The target was an Ail/Lom family outer membrane β-barrel protein from Salmonella. The site lay on several of its strands and their adjoining loops, where acidic side chains sit among aromatic and aliphatic ones. The binder was a 125-residue nanobody, numbered here sequentially along its chain rather than by an antibody scheme.

Target sequence: MKKEALVLILSAGIFAINTAQADTNSLTAGYSQGKMKDGGNIRGVNVKYHYQGDFPVGIITSLTYMYDNDRSSGTDEDTGETYHEKSNVKYGSLMVGPTYQVTDSFSLYALVGAAILKARDKENGTWEDGSPYTVSASANEKALAWGAGVQMNPTKNFVIDVGYEGSRELLTQINGFNIGVGYRF

Starting nanobody: QVQLQESGGGLVQPGGSLRLSCAASGFTISRYSMGWFRQAPGKEREFVAASSRRGRSTNYADSVKGRFTISTDNAKNTVYLQMNSLNSGDTAVYYCAASQFPGPNFNYEYLYAYWGQGTQVTVSS

Predicted starting complex, target first:
């Protein structure tokens, strides 16, 4: 137990020394907003992890979640029919790609991966004769996604991330942006 | 037995107007979201306009917003598309469609279960 713990501590220390001279890691989190073609906006969060060795090309991974919810209700004044509608859209993406370190404080990246869009709509109410009804429908689709952006380091440990992501072949065409901040270590 | 039949297409000069009609049989249009789509030669079919169940709300493609108006006549079981200020970019086959999804906020073609045969609209100078 103690010997194994000491070896792990020494191994971590040796690795940390080497990475402090050559390697960096950045973790960012932030806001995402997307637009569905001929539709509404979705909004959410993005997280990125960026690994950079002593070679100018590094690796970045991106995870995005966005959503939109809407509710509607009313009474048709002509028929007396009532309705209550609830709809939601959920978007998720996972992408990976290369980074290029232009300077110690500025990197570019490109991303490719997959996205999924799930749409759900439910309505209930009463017909004109007072009889109740419930109608629901849902759809989902997976598609390729891609993105590009920049990461900036105003200080050695602070990261600002600005990016774009999009997908054409989900239930609709989606384009969006990500803005995040984080820590380089 | 569900049918949608479009009519009212034709040739029109730029700046002109047309009204398309879509008569439905085999179902009651007030219980469906009704939509119009169009397909120009060599292009994919695209969304034009939709009216939610009972006509509670409408949605339009950006390219036609302000120029086109969707409406319904429940007594005649017919949906209309009034097209004003037409230009050459509006030349296409126009399709009427019906969806079980309640709201027009989802303008996705594959959510529409019933389709008409289409009517040609040609805008030429």
């Amino acid at each position: 137990m103690k010997k194994e713990a000491l070896v792990l501590i020494l191994s971590a220390g040796i690795f940390a020394i080497n990475t402090a001279q050559a390697d960096t890691n950045s973790l960012t989190a932030g806001y995402s907003q997307g637009k569905m073609k001929d539709g509404g906006n979705i909004r959410g969060v993005n997280v990125k992890y960026h690994y950079q060795g002593d070679f100018p090309v590094g690796i970045i991974t991106s995870l995005t979640y966005m959503y939109d919810n809407d509710r509607s209700s009313g009474t048709d004044e002509d028929t007396g029919e009532t309705y209550h509608e609830k709809s939601n859209v959920k978007y998720g993406s996972l992408m990976v790609g290369p980074t290029y370190q232009v300077t110690d404080s500025f990197s570019l990246y490109a991303l490719v991966g997959a996205a999924i869009l799930k749409a759900r709509d439910k309505e209930n109410g009463t017909w004109e004769d007072g009889s109740p009804y419930t109608v629901s429908a849902s759809a989902n689709e997976k598609a390729l996604a891609w993105g590009a952006g920049v990461q900036m380091n105003p200080t050695k440990n602070f990261v600002i991330d600005v990016g774009y992501e999009g997908s054409r072949e989900l239930l609709t065409q989606i384009n969006g942006f990500n803005i995040g901040v984080g820590y380089r270590f | 037995q569900v049918q949608l039949q479009e009519s009212g297409g034709g040739l029109v000069q730029p700046g002109g107007s047309l009204r398309l009609s879509c008569a439905a049989s085999g179902f009651t249009i007030s219980r469906y979201s009704m939509g119009w789509f169009r397909q120009a030669p060599g292009k994919e079919r695209e969304f034009v306009a939709a009216s939610s169940r009972r006509g509670r709300s409408t949605n339009y493609a950006d390219s036609v917003k302000g120029r086109f108006t969707i409406s319904t006549d429940n007594a005649k079981n017919t949906v209309y598309l009034q097209m004003n200020s037409l230009n050459s970019g509006d030349t296409a086959v126009y399709y009427c469609a019906a969806s079980q999804f309640p709201g027009p906020n989802f303008n996705y073609e594959y959510l529409y279960a019933y389709w008409g045969q289409g009517t040609q609209v040609t805008v030429s100078s």

Binding was never measured; all structures and outcomes below were computed predictions. Each mutant was built on the current lead, initially the starting nanobody, and its edits were kept only if it was predicted to improve on that lead.

Changing R to E at position 54 and R to G at position 56, both in CDR2, was predicted to leave complex formation unaffected. R54 had formed salt bridges with target E81 and E123, and R56 with E123. The new glutamate faced the like charge of E81, and the glycine made no stable contact. The pose shifted and binder Y110 reached target D121, which may have offset these losses.

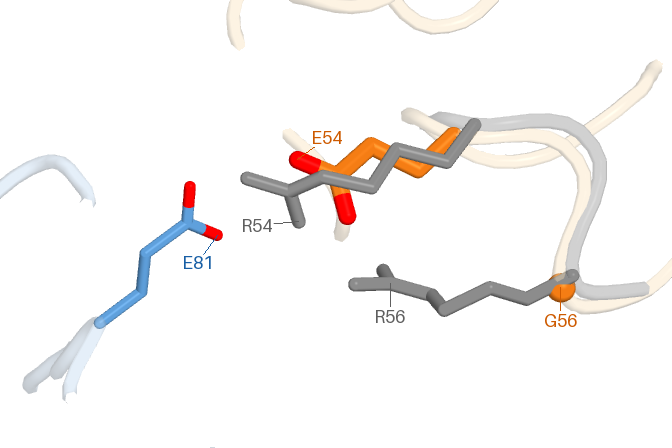
R to E at position 54 and R to G at position 56 near target E81, with the old binder superposed on the new pose, old side chains in gray, new ones in orange and target residues in blue. Throughout, dashed lines are the polar contacts of just the one model drawn; the description keeps to bonds found in a majority of the models.

A CDR3 mutant with F to K at position 101, Y to F at position 108 and Y to M at position 110 seemed, in the model, to bind about as strongly as the current lead. The lysine only grazed target D121 and A137, against which F101 had rested, and the methionine kept L171 but lost A139. F108 added target M36 and A119 to its neighbours L171 and T172, so hydrophobic gains may have balanced the losses.

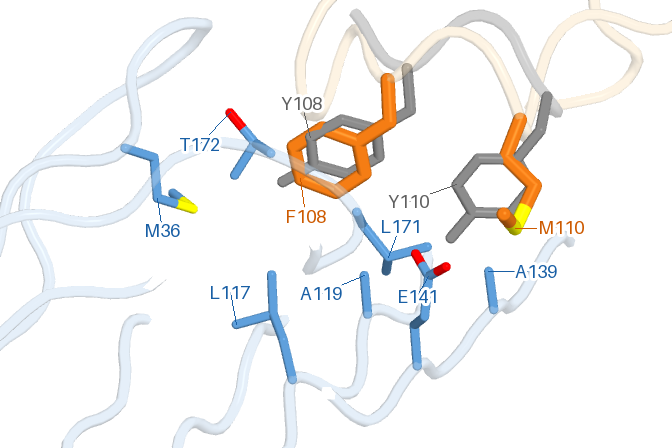
Y to F at position 108 and Y to M at position 110, with target M36, A119, A139, L171 and T172.

With R to K at position 31 (CDR1) and R to W at position 54, predicted binding paralleled that of the current lead. The lysine lay against target W127, as the arginine had. In a shifted pose, the tryptophan gave up the salt bridges but packed against and hydrogen-bonded to target E81, a plausible substitute.

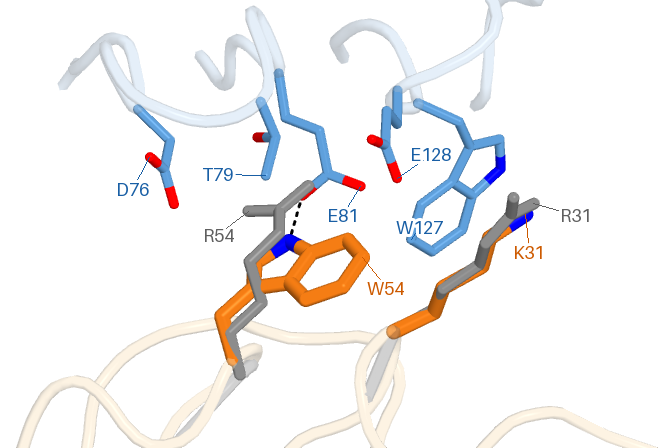
R to K at position 31 and R to W at position 54 near target E81 and W127, with the old binder superposed.

The mutant combining F to R at position 101, F to W at position 106 and N to G at position 107 was predicted to be affinity-reducing. The phenylalanines had covered target S87, A119, D121 and A137, while N107 had hydrogen-bonded to the backbone of target D38. No reliable pose emerged, and the loss could not be assigned to any one edit.

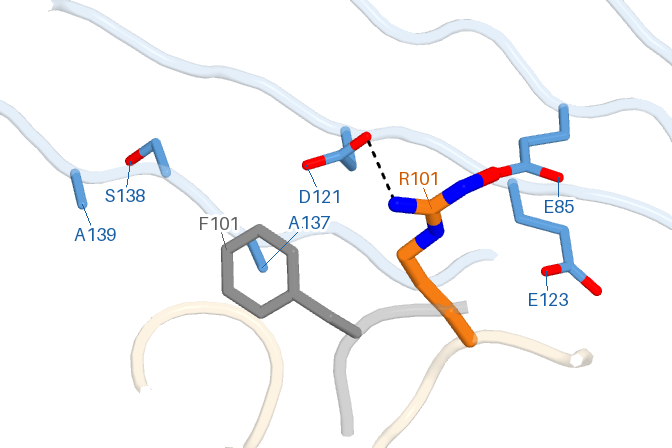
F to R at position 101, with target D121, E123 and A137.

Changing Y to N at position 108 likely left modelled complex formation unaffected. The tyrosine had rested on target L171 and T172, whereas the smaller, polar asparagine merely brushed L171. The ring therefore appeared dispensable in this design.

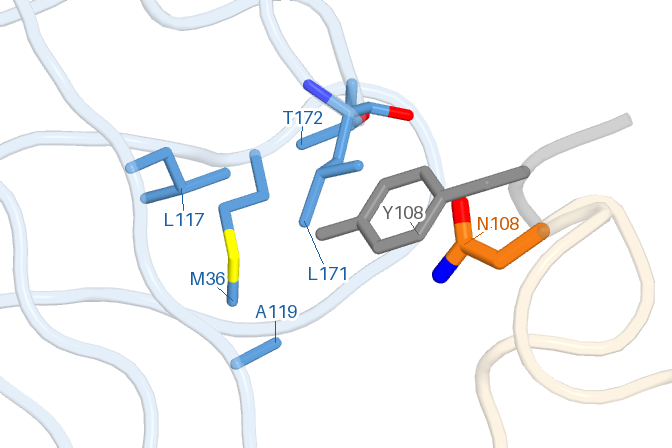
Y to N at position 108, with target M36, L171 and T172.

A mutant with R to I at position 56 and G to N at position 103 (CDR3) was expected to bind about as strongly as the current lead. The isoleucine stayed against target Y83 but could not pair with E123. The asparagine preserved the backbone hydrogen bond to target D121 and added a bond to S87, perhaps in compensation.

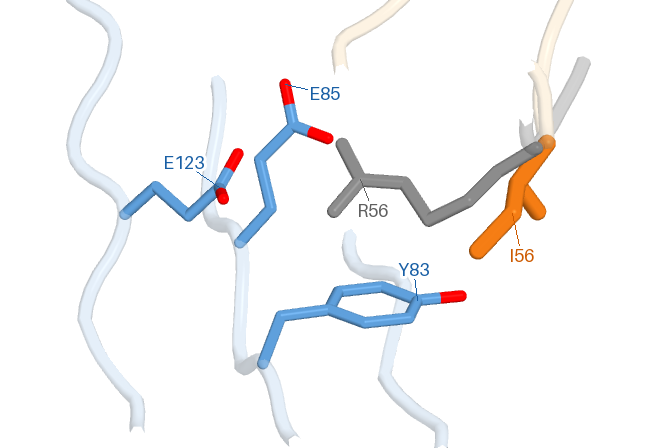
R to I at position 56, with target Y83, E85 and E123.

With R to K at position 54, Y to L at position 108 and Y to I at position 110, computed binding matched that of the current lead. Despite its charge, the lysine did not reproduce the arginine's salt bridges. The leucine retained target L171 and T172, and the isoleucine A139, suggesting that aliphatic groups could serve on this patch. Binder N105 gained a hydrogen bond to target D121, while N107 lost its bond to D38.

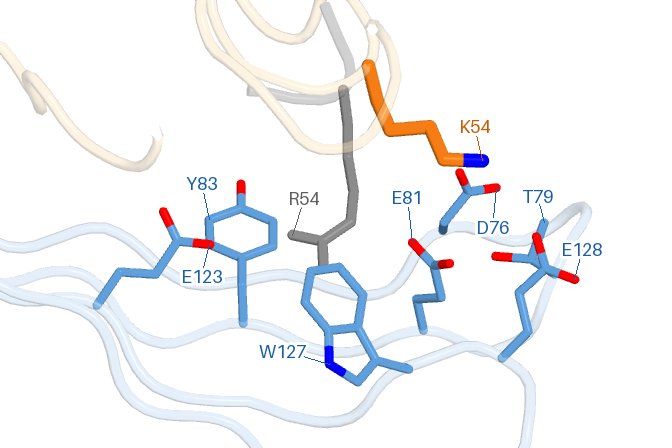
R to K at position 54, with target D76, T79, E81 and E123.

The pairing of N to Y at position 59 (CDR2) with F to W at position 101 was classed as affinity-reducing in the prediction. N59 had only skimmed target D38, and F101 had lain on D121 and A137. Either larger ring might have crowded the interface, but without a dependable pose this remained conjecture.

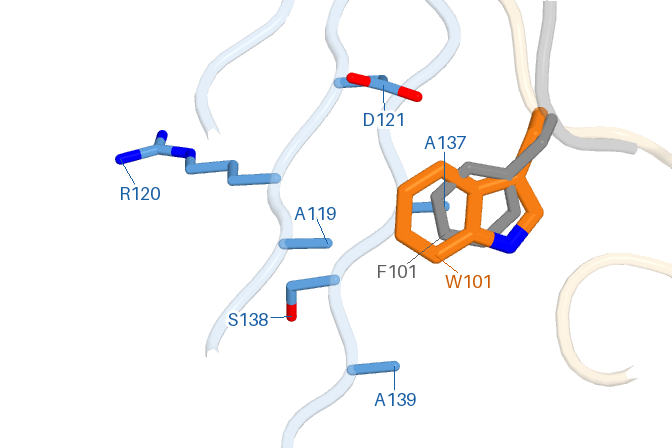
F to W at position 101, with target A119, D121 and A137.

Changing Y to L at position 110 was predicted to leave complex formation essentially unchanged. The leucine did not maintain the tyrosine's contacts with target A139 and L171, while binder R53 came to rest against target E123. At this stage, position 110 apparently contributed little.

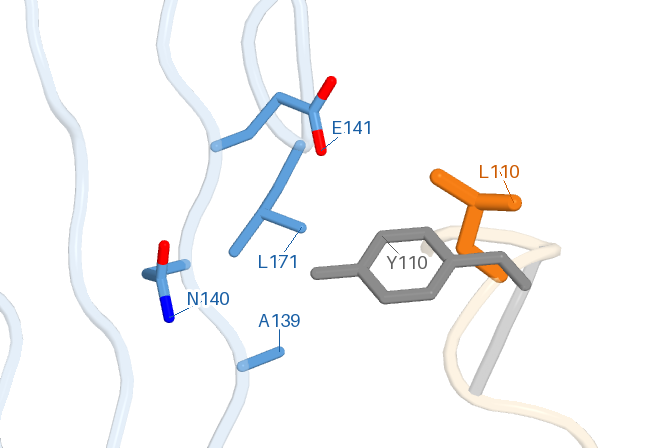
Y to L at position 110, with target A139 and L171.

A mutant carrying R to V at position 56, F to S at position 101 and N to D at position 107 seemed, by prediction, to bind less strongly than the current lead. Its pose was unresolved. The edits removed a partner for target E123, took the ring off D121 and A137, and introduced an acid where N107 had met target D38. Any of these could have contributed.

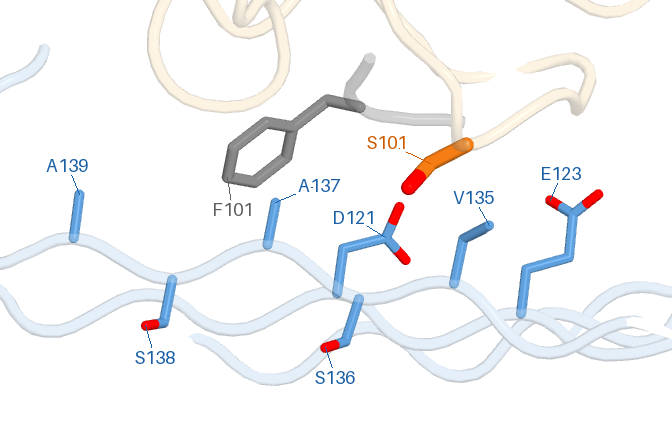
F to S at position 101, with target D121, V135 and A137.

With R to G at position 56 and N to R at position 105 (CDR3), predicted binding far outperformed the current lead, and both edits were carried forward. N105 had hardly reached target D70. The long, cationic arginine formed a salt bridge with target D68 and hydrogen bonds to S87 and the G39 backbone. G56 replaced the old bridge to target E123 with a backbone hydrogen bond to Y83. The arginine's network offered an attractive explanation, although neither edit was tested alone.

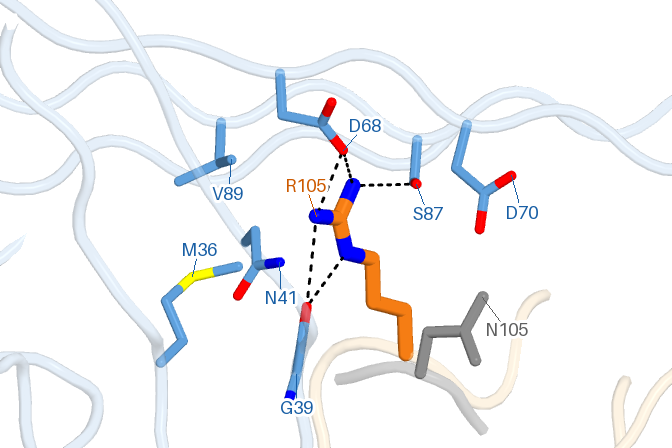
N to R at position 105, with target G39, D68, D70 and S87.

The mutant with R to N at position 54 was predicted to be affinity-reducing. In the current lead, R54 bridged to target D76 and E81, lay against Y83 and hydrogen-bonded to Y133; the short, neutral asparagine scarcely reached E81. Since earlier mutants had tolerated other residues here, the arginine's value probably depended on the pose and the accompanying edits.

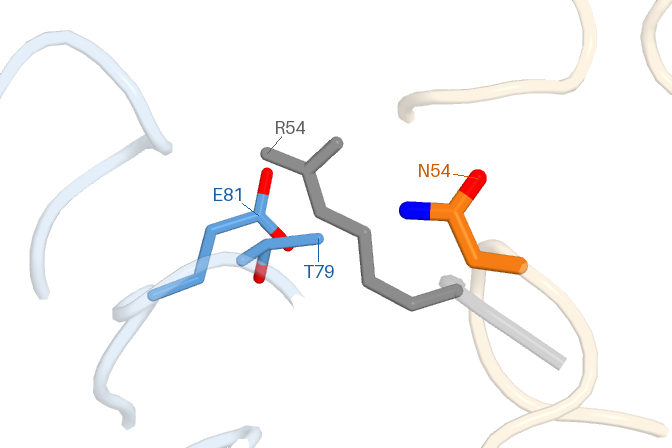
R to N at position 54 near target T79 and E81, with the old binder superposed.

Changing P to H at position 102, in CDR3, likely favored complex formation in the model, and this mutant became the current lead. The proline had lain across target D121, K122 and E123. The histidine packed against target Y83 and formed a backbone hydrogen bond to E123, possibly helped by the amide hydrogen that proline lacks. The pose also shifted, giving binder R31 salt bridges to target E128 and D129, so the benefit may not have been purely local.

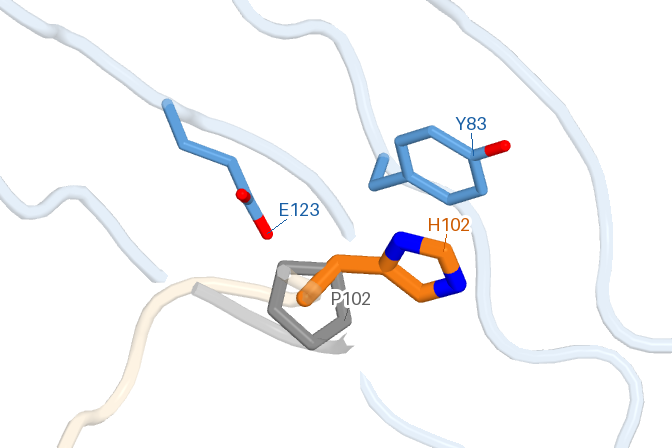
P to H at position 102 near target Y83 and E123, with the old binder superposed.

The mutant with P to L at position 104, also in CDR3, was expected to bind about as strongly as the current lead. The proline had no persistent partner, and the leucine reached target E85, while binder R54 lost contact with target T79. The added packing was apparently too modest to matter.

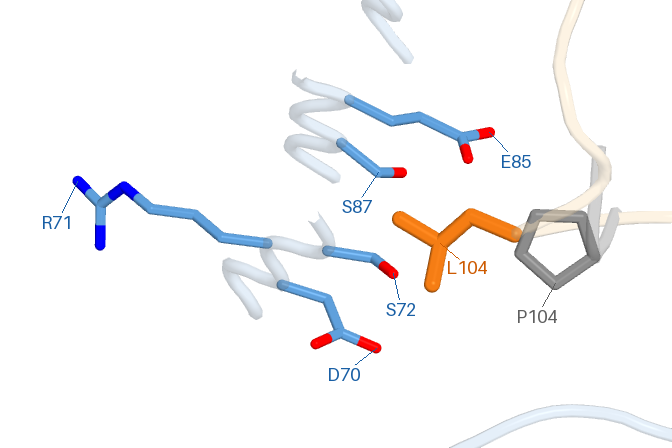
P to L at position 104, with target D70, S72, E85 and S87.

With Q to V at position 100, H to V at position 102 and Y to I at position 110, all in CDR3, predicted binding fell far below that of the current lead. Q100 had touched target W127 and V135, and H102 had engaged Y83 and E123. Y110 by now hydrogen-bonded to target D121 and covered A119, A137 to A139 and L171. No trustworthy pose was obtained. The β-branched replacements may have been unable to sustain these contacts, but their separate effects were unknown.

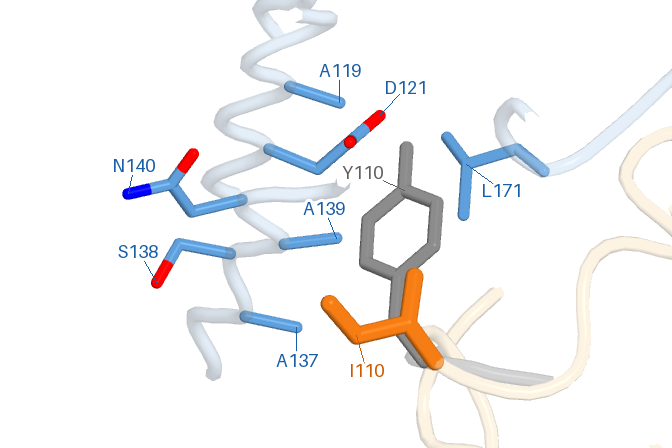
Y to I at position 110 near target A119, D121, A139 and L171, with the mutant superposed on the earlier design's pose.

The CDR3 mutant combining P to I at position 104, Y to F at position 108 and L to F at position 111 was predicted to be affinity-enhancing, and all three edits were kept. Where proline had made no lasting contact, I104 packed against target D70, R71, S72, E85 and S87, and both it and binder G103 formed backbone hydrogen bonds to E85. F108 added target M36 to L171 and T172, while F111 only grazed D121, on which the leucine had rested. I104 showed the most extensive new contacts, but no mutant isolated its effect.

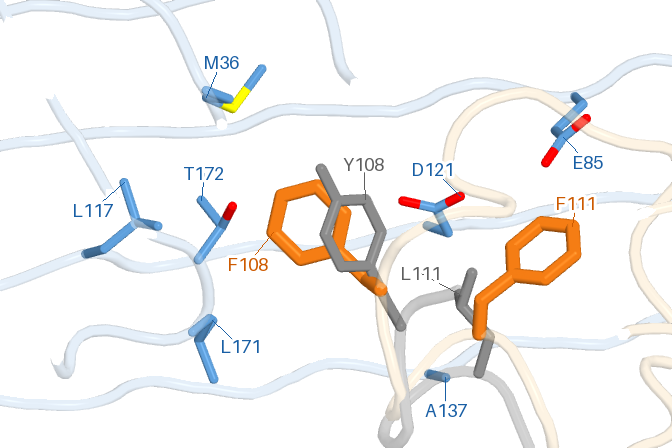
Y to F at position 108 and L to F at position 111, with target M36, E85, D121, L171 and T172.

This mutant was the best design overall, with a confidently modelled interface and predicted binding far better than at the start. It differed from the starting nanobody by G56, H102, I104, R105, F108 and F111.

Final nanobody: QVQLQESGGGLVQPGGSLRLSCAASGFTISRYSMGWFRQAPGKEREFVAASSRRGGSTNYADSVKGRFTISTDNAKNTVYLQMNSLNSGDTAVYYCAASQFHGIRFNFEYFYAYWGQGTQVTVSS

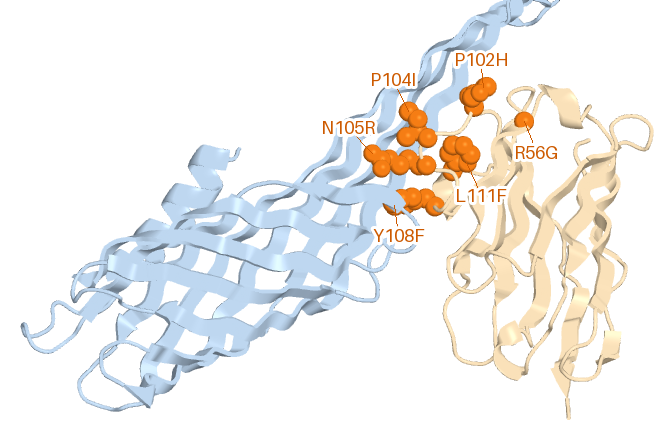
The final complex, with the target in pale blue, the binder in pale orange and side chains that differ from the start as orange spheres.

Taken together, the predictions favored a CDR3 that lay along the target's strands, combining backbone hydrogen bonds with close packing. Its core was F101 over target D121 to E123 and V135 to A137, H102 against Y83, I104 beside E85, and Y110 over A119 and A137 to A139. A hydrophobic residue at position 108 suited target M36 and L171, although this position had been permissive early on. Long, basic side chains were favored around this core: R105 for target D68, R54 for E81 and E128, R53 for E123 and R31 for D129. Position 56 needed no side chain.

The predictions argued against a short, neutral residue at position 54 once the arginine was well engaged, and against replacing Q100, H102 and Y110 together with β-branched residues. They also advised caution at F101, where only the lysine-containing mutant held level, although every edit there came with others. Tolerance seen in an early pose was not a safe guide to a later one.